Student: The target is a BspA family leucine-rich repeat surface protein from Helicobacter. Its sequence is: MGDIDVSAVTDMGELFERSKRTDFSGIESWDASQVTDVSSMFFRAEFFNTDISKWNVSNVKNMSRMFSWATSFNQPLESWDISKVENMDSMFYGAESFSQMLDSWNLSVEKLKKYFEKHDDF

The starting design is a 63-residue minibinder: QKLTRRQRLERKYNRQFRRQSELELEQFKRRHGRPASLSEAQRIFIRVRREQDRKLMAALAAQ

A model of the two together, with the target as the first chain:
């Protein structure tokens, strides 16, 4: 998927929701700089584990459920600029393999807890 | 009618996740004389979340 130009895309919500793909090769190079919404992008994408650490997410406002039940996902996210994120609810709820430390995000403990909670809206 | 059995159980174990996580953060603070760091809190949340998910799956399997 590296030949797909996404540089003008603003909304990637649900893009790979419940995807059964085992090969996401090429998305590592996607230009996400204009994206504002990645809500549920990998919700239940159970085989997804591609290194997206180099994505520019600095304009993203909604990350809710982005990796919820993405049970194979375990990639470093510490370099992401999440300063504009307004909704991160359930981002890692059910992400059973995820164990990357997020110290660089400078979150409160209370905000971090919301990443692992089941939010009632789904 | 508004909530399925699965949804009710998910709410139950999510409340237990919040309660248990708060208890373990407080226990950490008493034991160490300081609040947990962000990484220490994250390890608690990951473990407690996994425990509650295991209980949810067991409860769903028992119907």
């Amino acid at each position: 998927m590296g030949d797909i130009d996404v540089s003008a895309v603003t909304d990637m919500g649900e893009l790979f929701e419940r995807s059964k793909r085992t090969d996401f090769s090429g998305i590592e190079s996607w230009d996400a700089s204009q994206v504002t919404d990645v809500s549920s992008m990998f919700f239940r994408a159970e085989f997804f584990n591609t290194d997206i650490s180099k994505w520019n997410v600095s304009n993203v406002k909604n990350m809710s459920r982005m990796f919820s039940w993405a049970t194979s996902f375990n990639q470093p996210l510490e370099s992401w600029d999440i300063s504009k994120v307004e909704n991160m609810d359930s981002m890692f709820y059910g992400a059973e393999s995820f164990s990357q430390m997020l110290d660089s995000w400078n979150l409160s403990v209370e905000k971090l807890k919301k990443y692992f909670e089941k939010h009632d809206d789904f | 009618q508004k909530l399925t059995r699965r949804q009710r159980l998910e709410r139950k174990y999510n409340r237990q996740f919040r309660r248990q996580s708060e208890l373990e953060l407080e226990q950490f603070k008493r034991r160490h004389g300081r609040p947990a760091s962000l990484s220490e809190a994250q390890r608690i949340f990951i473990r407690v979340r996994r425990e509650q998910d295991r209980k949810l799956m067991a409860a769903l399997a028992a119907q």

Where on the target does it sit?

Tutor: Its two helices lie against loops and helical segments toward the target's C-terminal end, a surface of mixed hydrophobic and charged residues. All structures and effects on binding here are a model's predictions, plausible perhaps, but not measured.

Student: What do the binder substitutions Glu22Asp and Gln42Ala do together?

Tutor: The mutant is predicted to bind more tightly, so it becomes the baseline, the design that further substitutions build on and are compared with. In helix 1, Asp22 keeps the salt bridge to target Lys113, though it lies near the like-charged Glu110. In helix 2, Gln42 hydrogen-bonds to the backbone of target Gln100 and Leu102, whereas alanine only grazes the surface. Elsewhere, binder Arg18 gains a salt bridge to target Glu117, Ser39 a hydrogen bond to target Asp103, and Ile46 contact with target Phe98. A smaller residue 42 may let the helix settle, but the two effects cannot be separated.

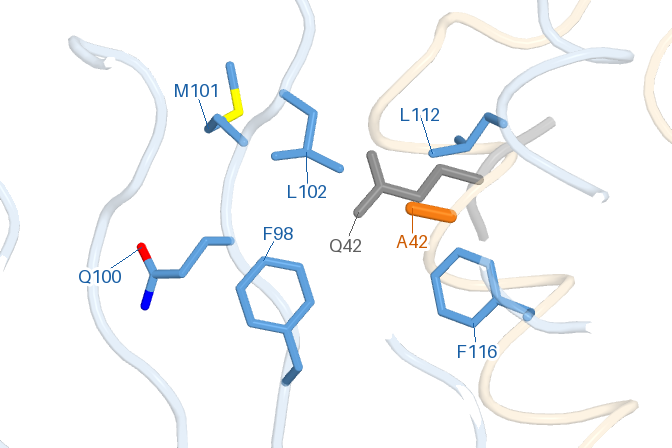
Gln42Ala, with the old side chain gray, the new one orange, and target residues including Gln100, Leu102 and Leu112 blue. Dashes in these pictures mark polar contacts in a single prediction; the description keeps to bonds found in a majority of the models.

Student: What about Arg50Glu?

Tutor: It is predicted to be strongly deleterious. Arg50, in helix 2, hydrogen-bonds to the backbone of target Glu96, and with glutamate there the model finds no convincing complex. Glutamate cannot donate that bond, and its charge probably repels Glu96.

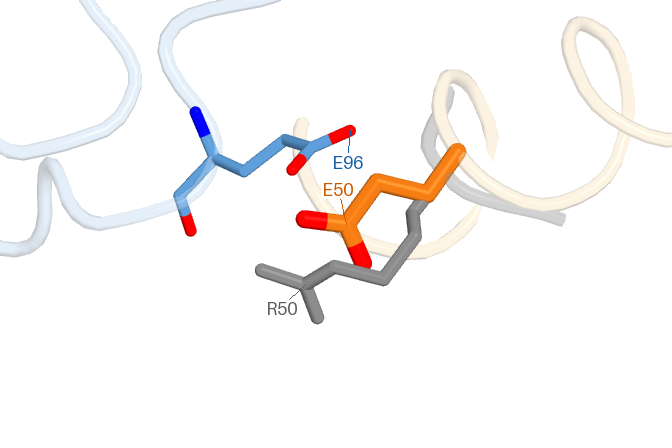
Arg50Glu beside target Glu96.

Student: And Arg43Pro?

Tutor: That mutant is less likely to bind, by the model. Arg43 only brushes target Met101, so lost contact hardly explains why the binder's placement becomes uncertain. Proline lacks a backbone amide hydrogen and may distort helix 2.

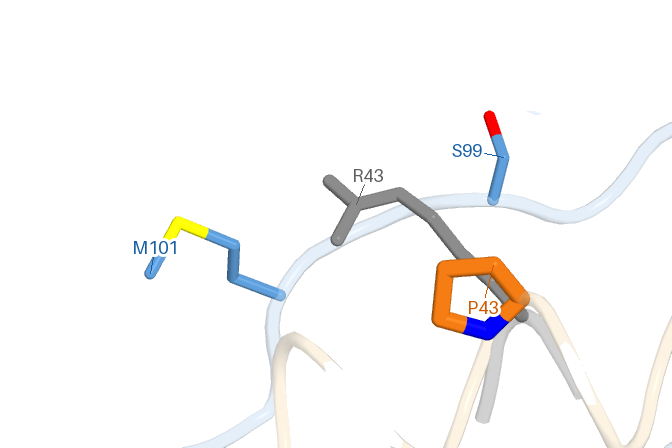
Arg43Pro with target Ser99 and Met101.

Student: How does Ile46Val fare?

Tutor: The modelled interface improves, and Val46 joins the baseline. Isoleucine at this helix 2 position rests against target Phe98 and Phe116, while valine meets Glu96 and Phe116. Binder Asp53 also gains contact with target Tyr93. Being one carbon smaller but still hydrophobic, valine may allow a closer fit.

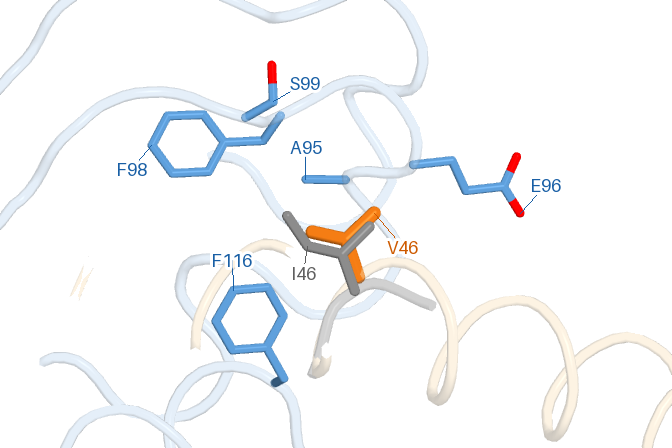
Ile46Val among target residues including Glu96, Phe98 and Phe116.

Student: What happens with Asp22Trp and Arg43Glu?

Tutor: Predicted binding is much weaker, with no reliable placement of the binder. Tryptophan cannot replace Asp22's salt bridge to target Lys113, which is a plausible cause. Arg43 scarcely reaches target Ser99, though reversing its charge could also contribute.

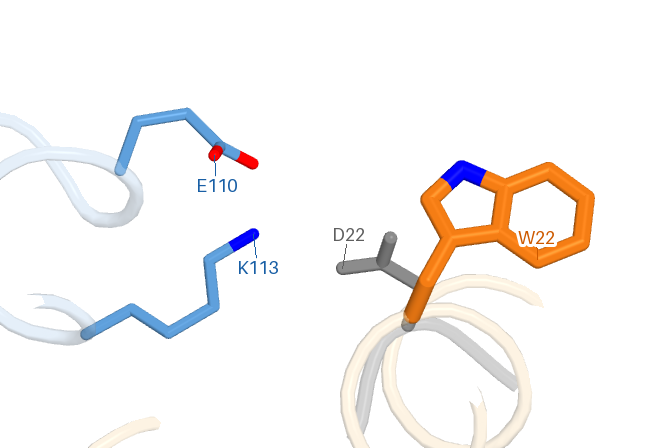
Asp22Trp near target Glu110 and Lys113.

Student: Suppose we combine Ala36Lys, Ala42Trp and Phe45Gln.

Tutor: The predicted effect is strongly negative. In the baseline, Phe45 of helix 2 nestles against target Val109, Leu112, Lys113 and Phe116, while Ala42 and the loop residue Ala36 make only glancing contact. The mutant has no trustworthy bound structure, but I suspect glutamine covers that largely hydrophobic patch poorly and tryptophan crowds it.

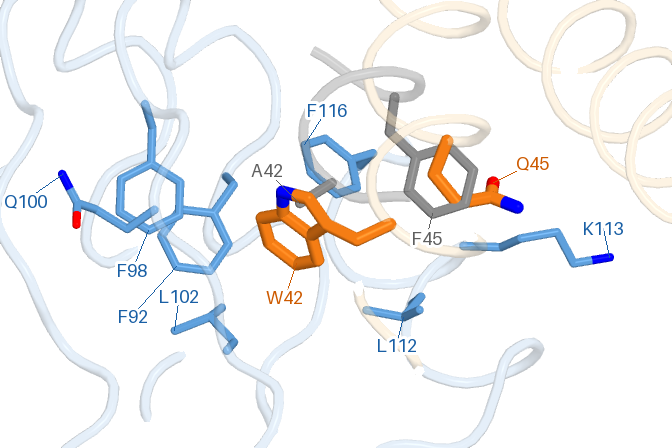
Ala42Trp and Phe45Gln with target residues including Leu102, Leu112 and Phe116.

Student: What of Asp22Glu, Ala36Glu, Ser37His and Leu38Trp?

Tutor: By the model, this mutant is far less likely to bind, and its position on the target is unresolved. Leu38, early in helix 2, fits among target Leu102, Asp103, Leu107, Val109 and Leu112, where tryptophan may be too bulky. Binder loop residues 36 and 37 hardly touch the target, and Glu22 restores the starting residue, but none of these can be ruled out.

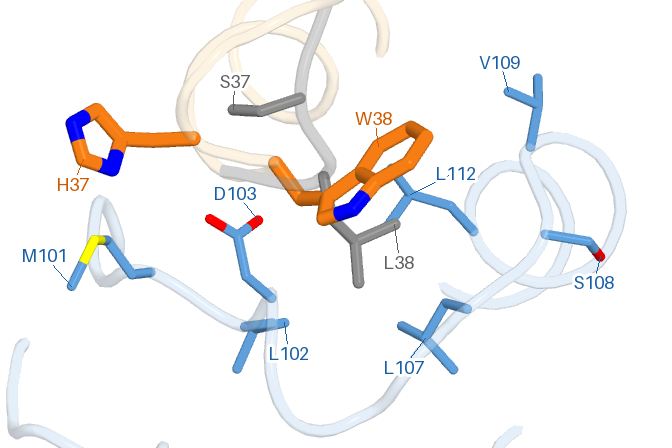
Leu38Trp and Ser37His with target residues including Asp103, Leu107 and Val109.

Student: And Arg15Glu, Arg18Lys and Met57Gln?

Tutor: Together they are predicted to be beneficial, and all three enter the baseline. Lys18, in helix 1, still lies against target Glu117 but lacks arginine's salt bridge. Positions 15 and 57 have no lasting target contact before or after. Binder Asn14 gains packing against target Lys118, while binder Asp53 loses it against target Tyr93. These contacts do not readily explain the gain.

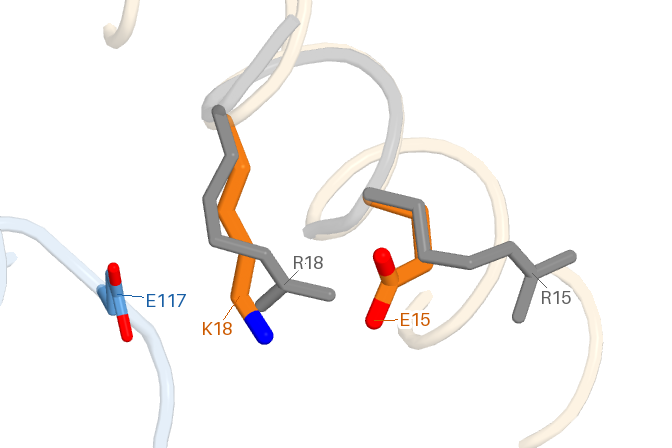
Arg18Lys and Arg15Glu with target Glu117.

Student: What comes of Asn14Trp, Leu38Val, Phe45Glu and Val46Trp?

Tutor: The modelled interface deteriorates sharply, leaving no credible arrangement. Asn14, in helix 1, normally hydrogen-bonds to the backbone of target Lys118, and the other three cover the hydrophobic patch. Valine shortens residue 38, glutamate brings charge to a nonpolar surface, and tryptophan adds bulk beside target Phe116. Any of the four could be responsible.

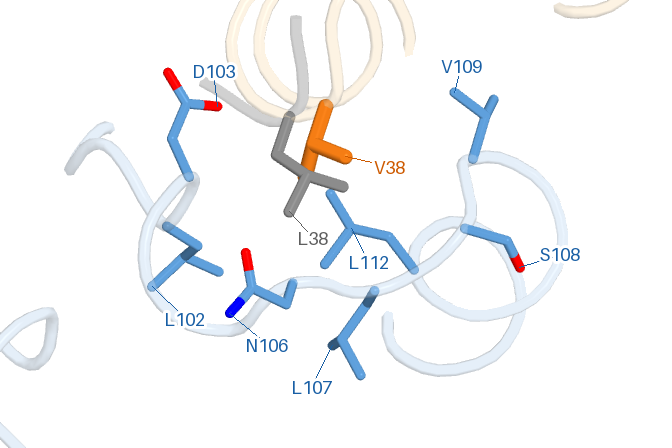
Leu38Val among target residues including Leu102, Leu107 and Leu112.

Student: How about Lys12Tyr, Gln16Glu, Ser21Ala and Val46Ile?

Tutor: This mutant is predicted to bind more weakly. In helix 1, positions 12 and 16 form no steady contact, and 21 skims target Lys113 with either residue. Ile46 adds contact with target Phe98 to valine's contact with Phe116, so touching more is not necessarily better. The result agrees with the earlier preference for valine, although the other substitutions may share the blame.

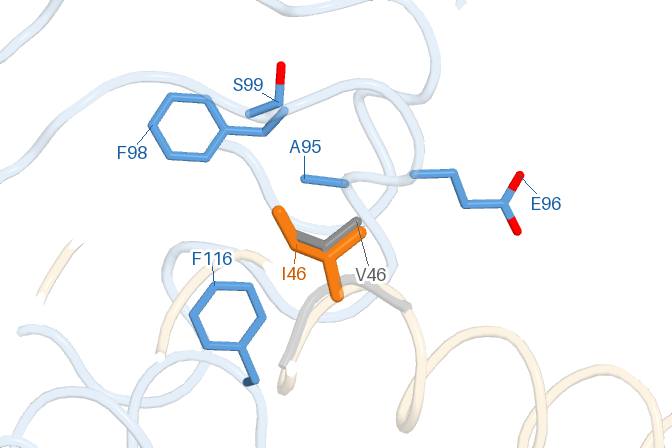
Val46Ile with target residues including Phe98 and Phe116.

Student: What do Phe17Tyr, Ser39Leu, Val46Trp and Asp53Leu give?

Tutor: A large negative predicted effect, with no dependable docking. In the baseline, Phe17 of helix 1 lies against target Lys113, Phe116 and Glu117. In helix 2, Ser39 hydrogen-bonds to target Asp103 and the Leu102 backbone, and Asp53 touches target Trp69. Losing the serine hydroxyl and enlarging residue 46 are plausible causes, and the tyrosine cannot be judged separately.

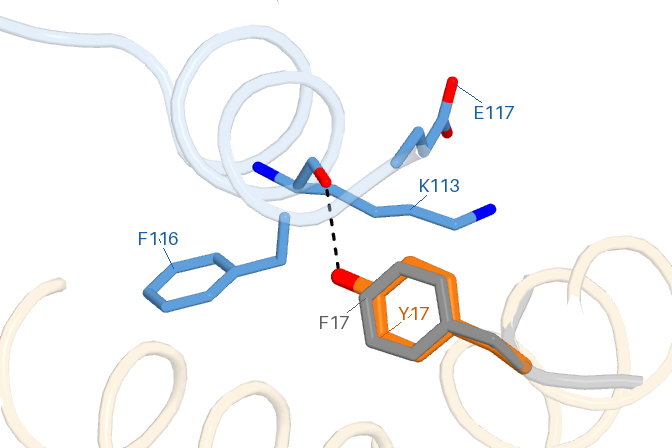
Phe17Tyr beside target Lys113, Phe116 and Glu117.

Student: And Lys2Pro, Glu40Asp, Glu51Ala and Gln52Glu?

Tutor: The model makes this mutant more likely to bind, and it becomes the baseline. Position 2 is in the N-terminal loop and the rest are in helix 2. None holds a target contact before or after, so the contacts offer no explanation. An effect on the binder's own conformation is possible.

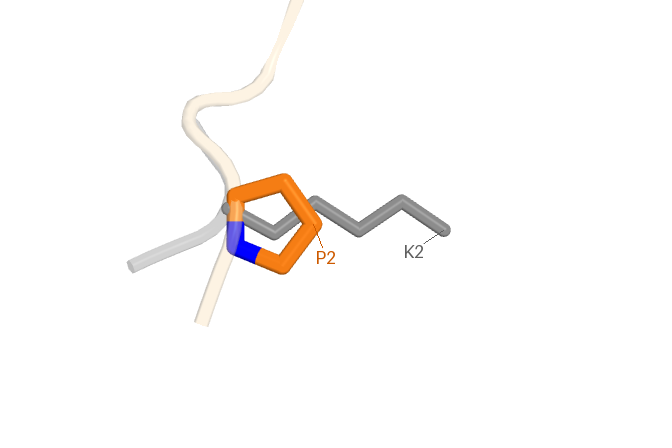
Lys2Pro, with no target residue near enough to be drawn.

Student: What about Ala41Trp with Phe45Trp?

Tutor: The pair is predicted to be severely deleterious. Ala41 and Phe45 sit a turn apart on helix 2 and both touch target Val109. With tryptophans there, the model cannot seat the binder with confidence, probably because the large rings overfill a close-packed region.

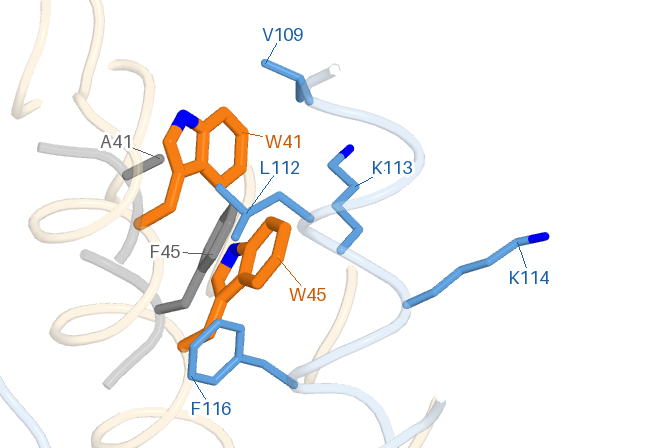
Phe45Trp and Ala41Trp with target residues including Val109, Leu112 and Phe116.

Student: How do Asn14Trp, Ala42Asp, Phe45Gln and Val46Trp fare?

Tutor: Binding is expected to be far weaker, and no well-defined complex emerges. The substitutions remove the asparagine that meets target Lys118 and the ring that covers the hydrophobic patch. They also put a charge near target Leu102 and Leu112 and a large ring near Phe116. Burying polar groups without partners is costly and may be part of the reason.

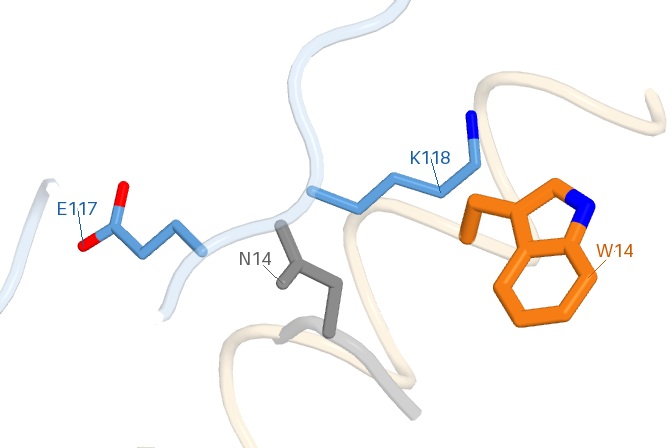
Asn14Trp, with the mutant overlaid on the earlier design's pose, beside target Glu117 and Lys118.

Student: What is the effect of Arg49Gln and Asp53Arg?

Tutor: The modelled interface deteriorates, although the contacts of these helix 2 residues look favorable. Gln49 keeps arginine's contact with target Tyr93 and its hydrogen bond to the Phe116 backbone, adding another to the Gly94 backbone. Arg53 still touches target Trp69 and replaces a like-charge encounter with Glu96 by a salt bridge. The contacts do not account for this outcome.

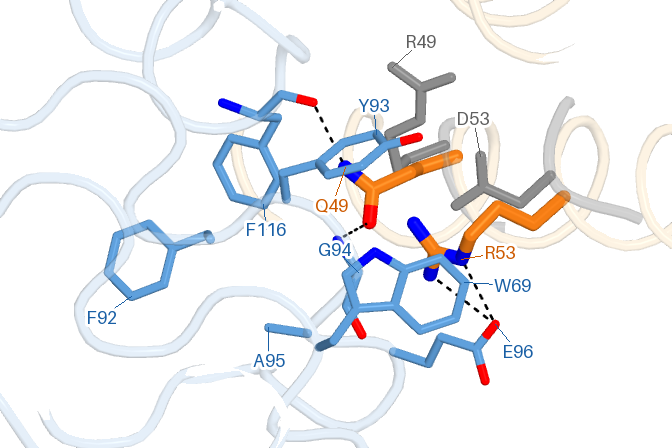
Arg49Gln and Asp53Arg with target residues including Trp69, Tyr93, Gly94 and Glu96.

Student: And Lys18Glu, Leu38Gly and Asp53Leu?

Tutor: That mutant is much less likely to bind, by the model, which settles on no clear placement. Glycine removes the side chain lodged among target Leu102, Leu107, Val109 and Leu112, and may loosen the helix. Glu18 could also repel target Glu117. The part played by Leu53 is unknown.

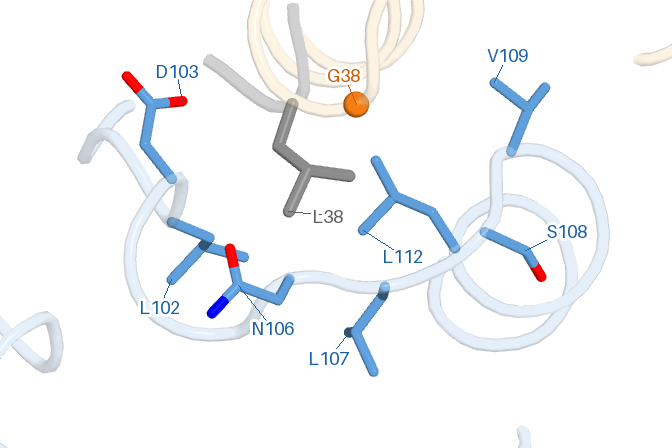
Leu38Gly with target residues including Leu102, Leu107, Val109 and Leu112.

Student: What does Arg11Asn do?

Tutor: Its predicted effect is negative. Arg11, in helix 1, forms a salt bridge with target Asp120, whereas the shorter, neutral asparagine only brushes target Lys118. As this is the sole substitution, the lost charge pair is a likely cause.

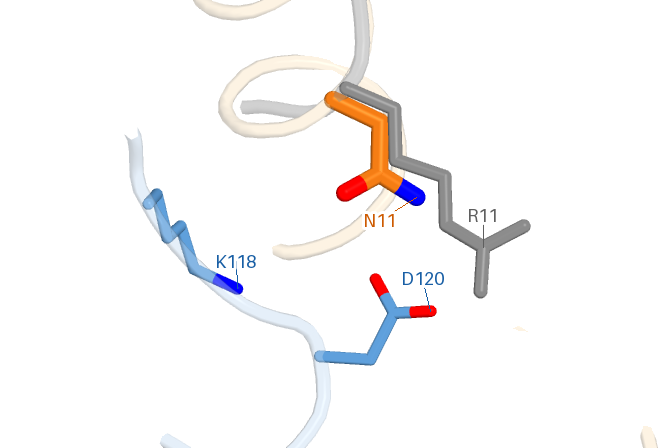
Arg11Asn near target Lys118 and Asp120.

Student: Which design is best overall?

Tutor: The baseline carrying Lys2Pro, Arg15Glu, Arg18Lys, Glu22Asp, Glu40Asp, Gln42Ala, Ile46Val, Glu51Ala, Gln52Glu and Met57Gln. By the model, it is far more likely to bind than the starting design, and its interface is confidently predicted. Its sequence is: QPLTRRQRLERKYNEQFKRQSDLELEQFKRRHGRPASLSDAARIFVRVRRAEDRKLQAALAAQ

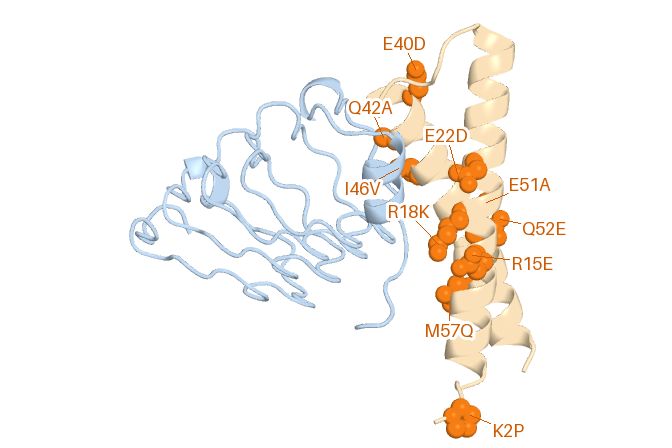
The whole final complex, with the target pale blue, the binder pale orange, and side chains that differ from the start as orange spheres.

Student: So what does this target want from a binder?

Tutor: The predictions favor a closely fitted hydrophobic center over target Leu102, Leu107, Val109, Leu112 and Phe116. The binder supplies leucine at 38, phenylalanines at 17 and 45, small residues at 41 and 42, and valine at 46. Of these, only the preference for valine over isoleucine is isolated. The rest are inferred from contacts and combined substitutions.

Around that center, they favor polar partners: arginine at 11 for target Asp120 and arginine at 50 for the target's Glu96 backbone, both supported by single substitutions. Less directly, they favor an acid at 22 for target Lys113, serine at 39 for target Asp103, and Asn14 and Arg49 for the target's backbone at Lys118 and Phe116.

They argue against tryptophans crowding the center, polar or charged replacements for Phe45, shrinking Leu38, proline at 43 and glutamate at 50. Nor do they reward every added salt bridge, since Arg49 with Asp53 is preferred to Gln49 with Arg53.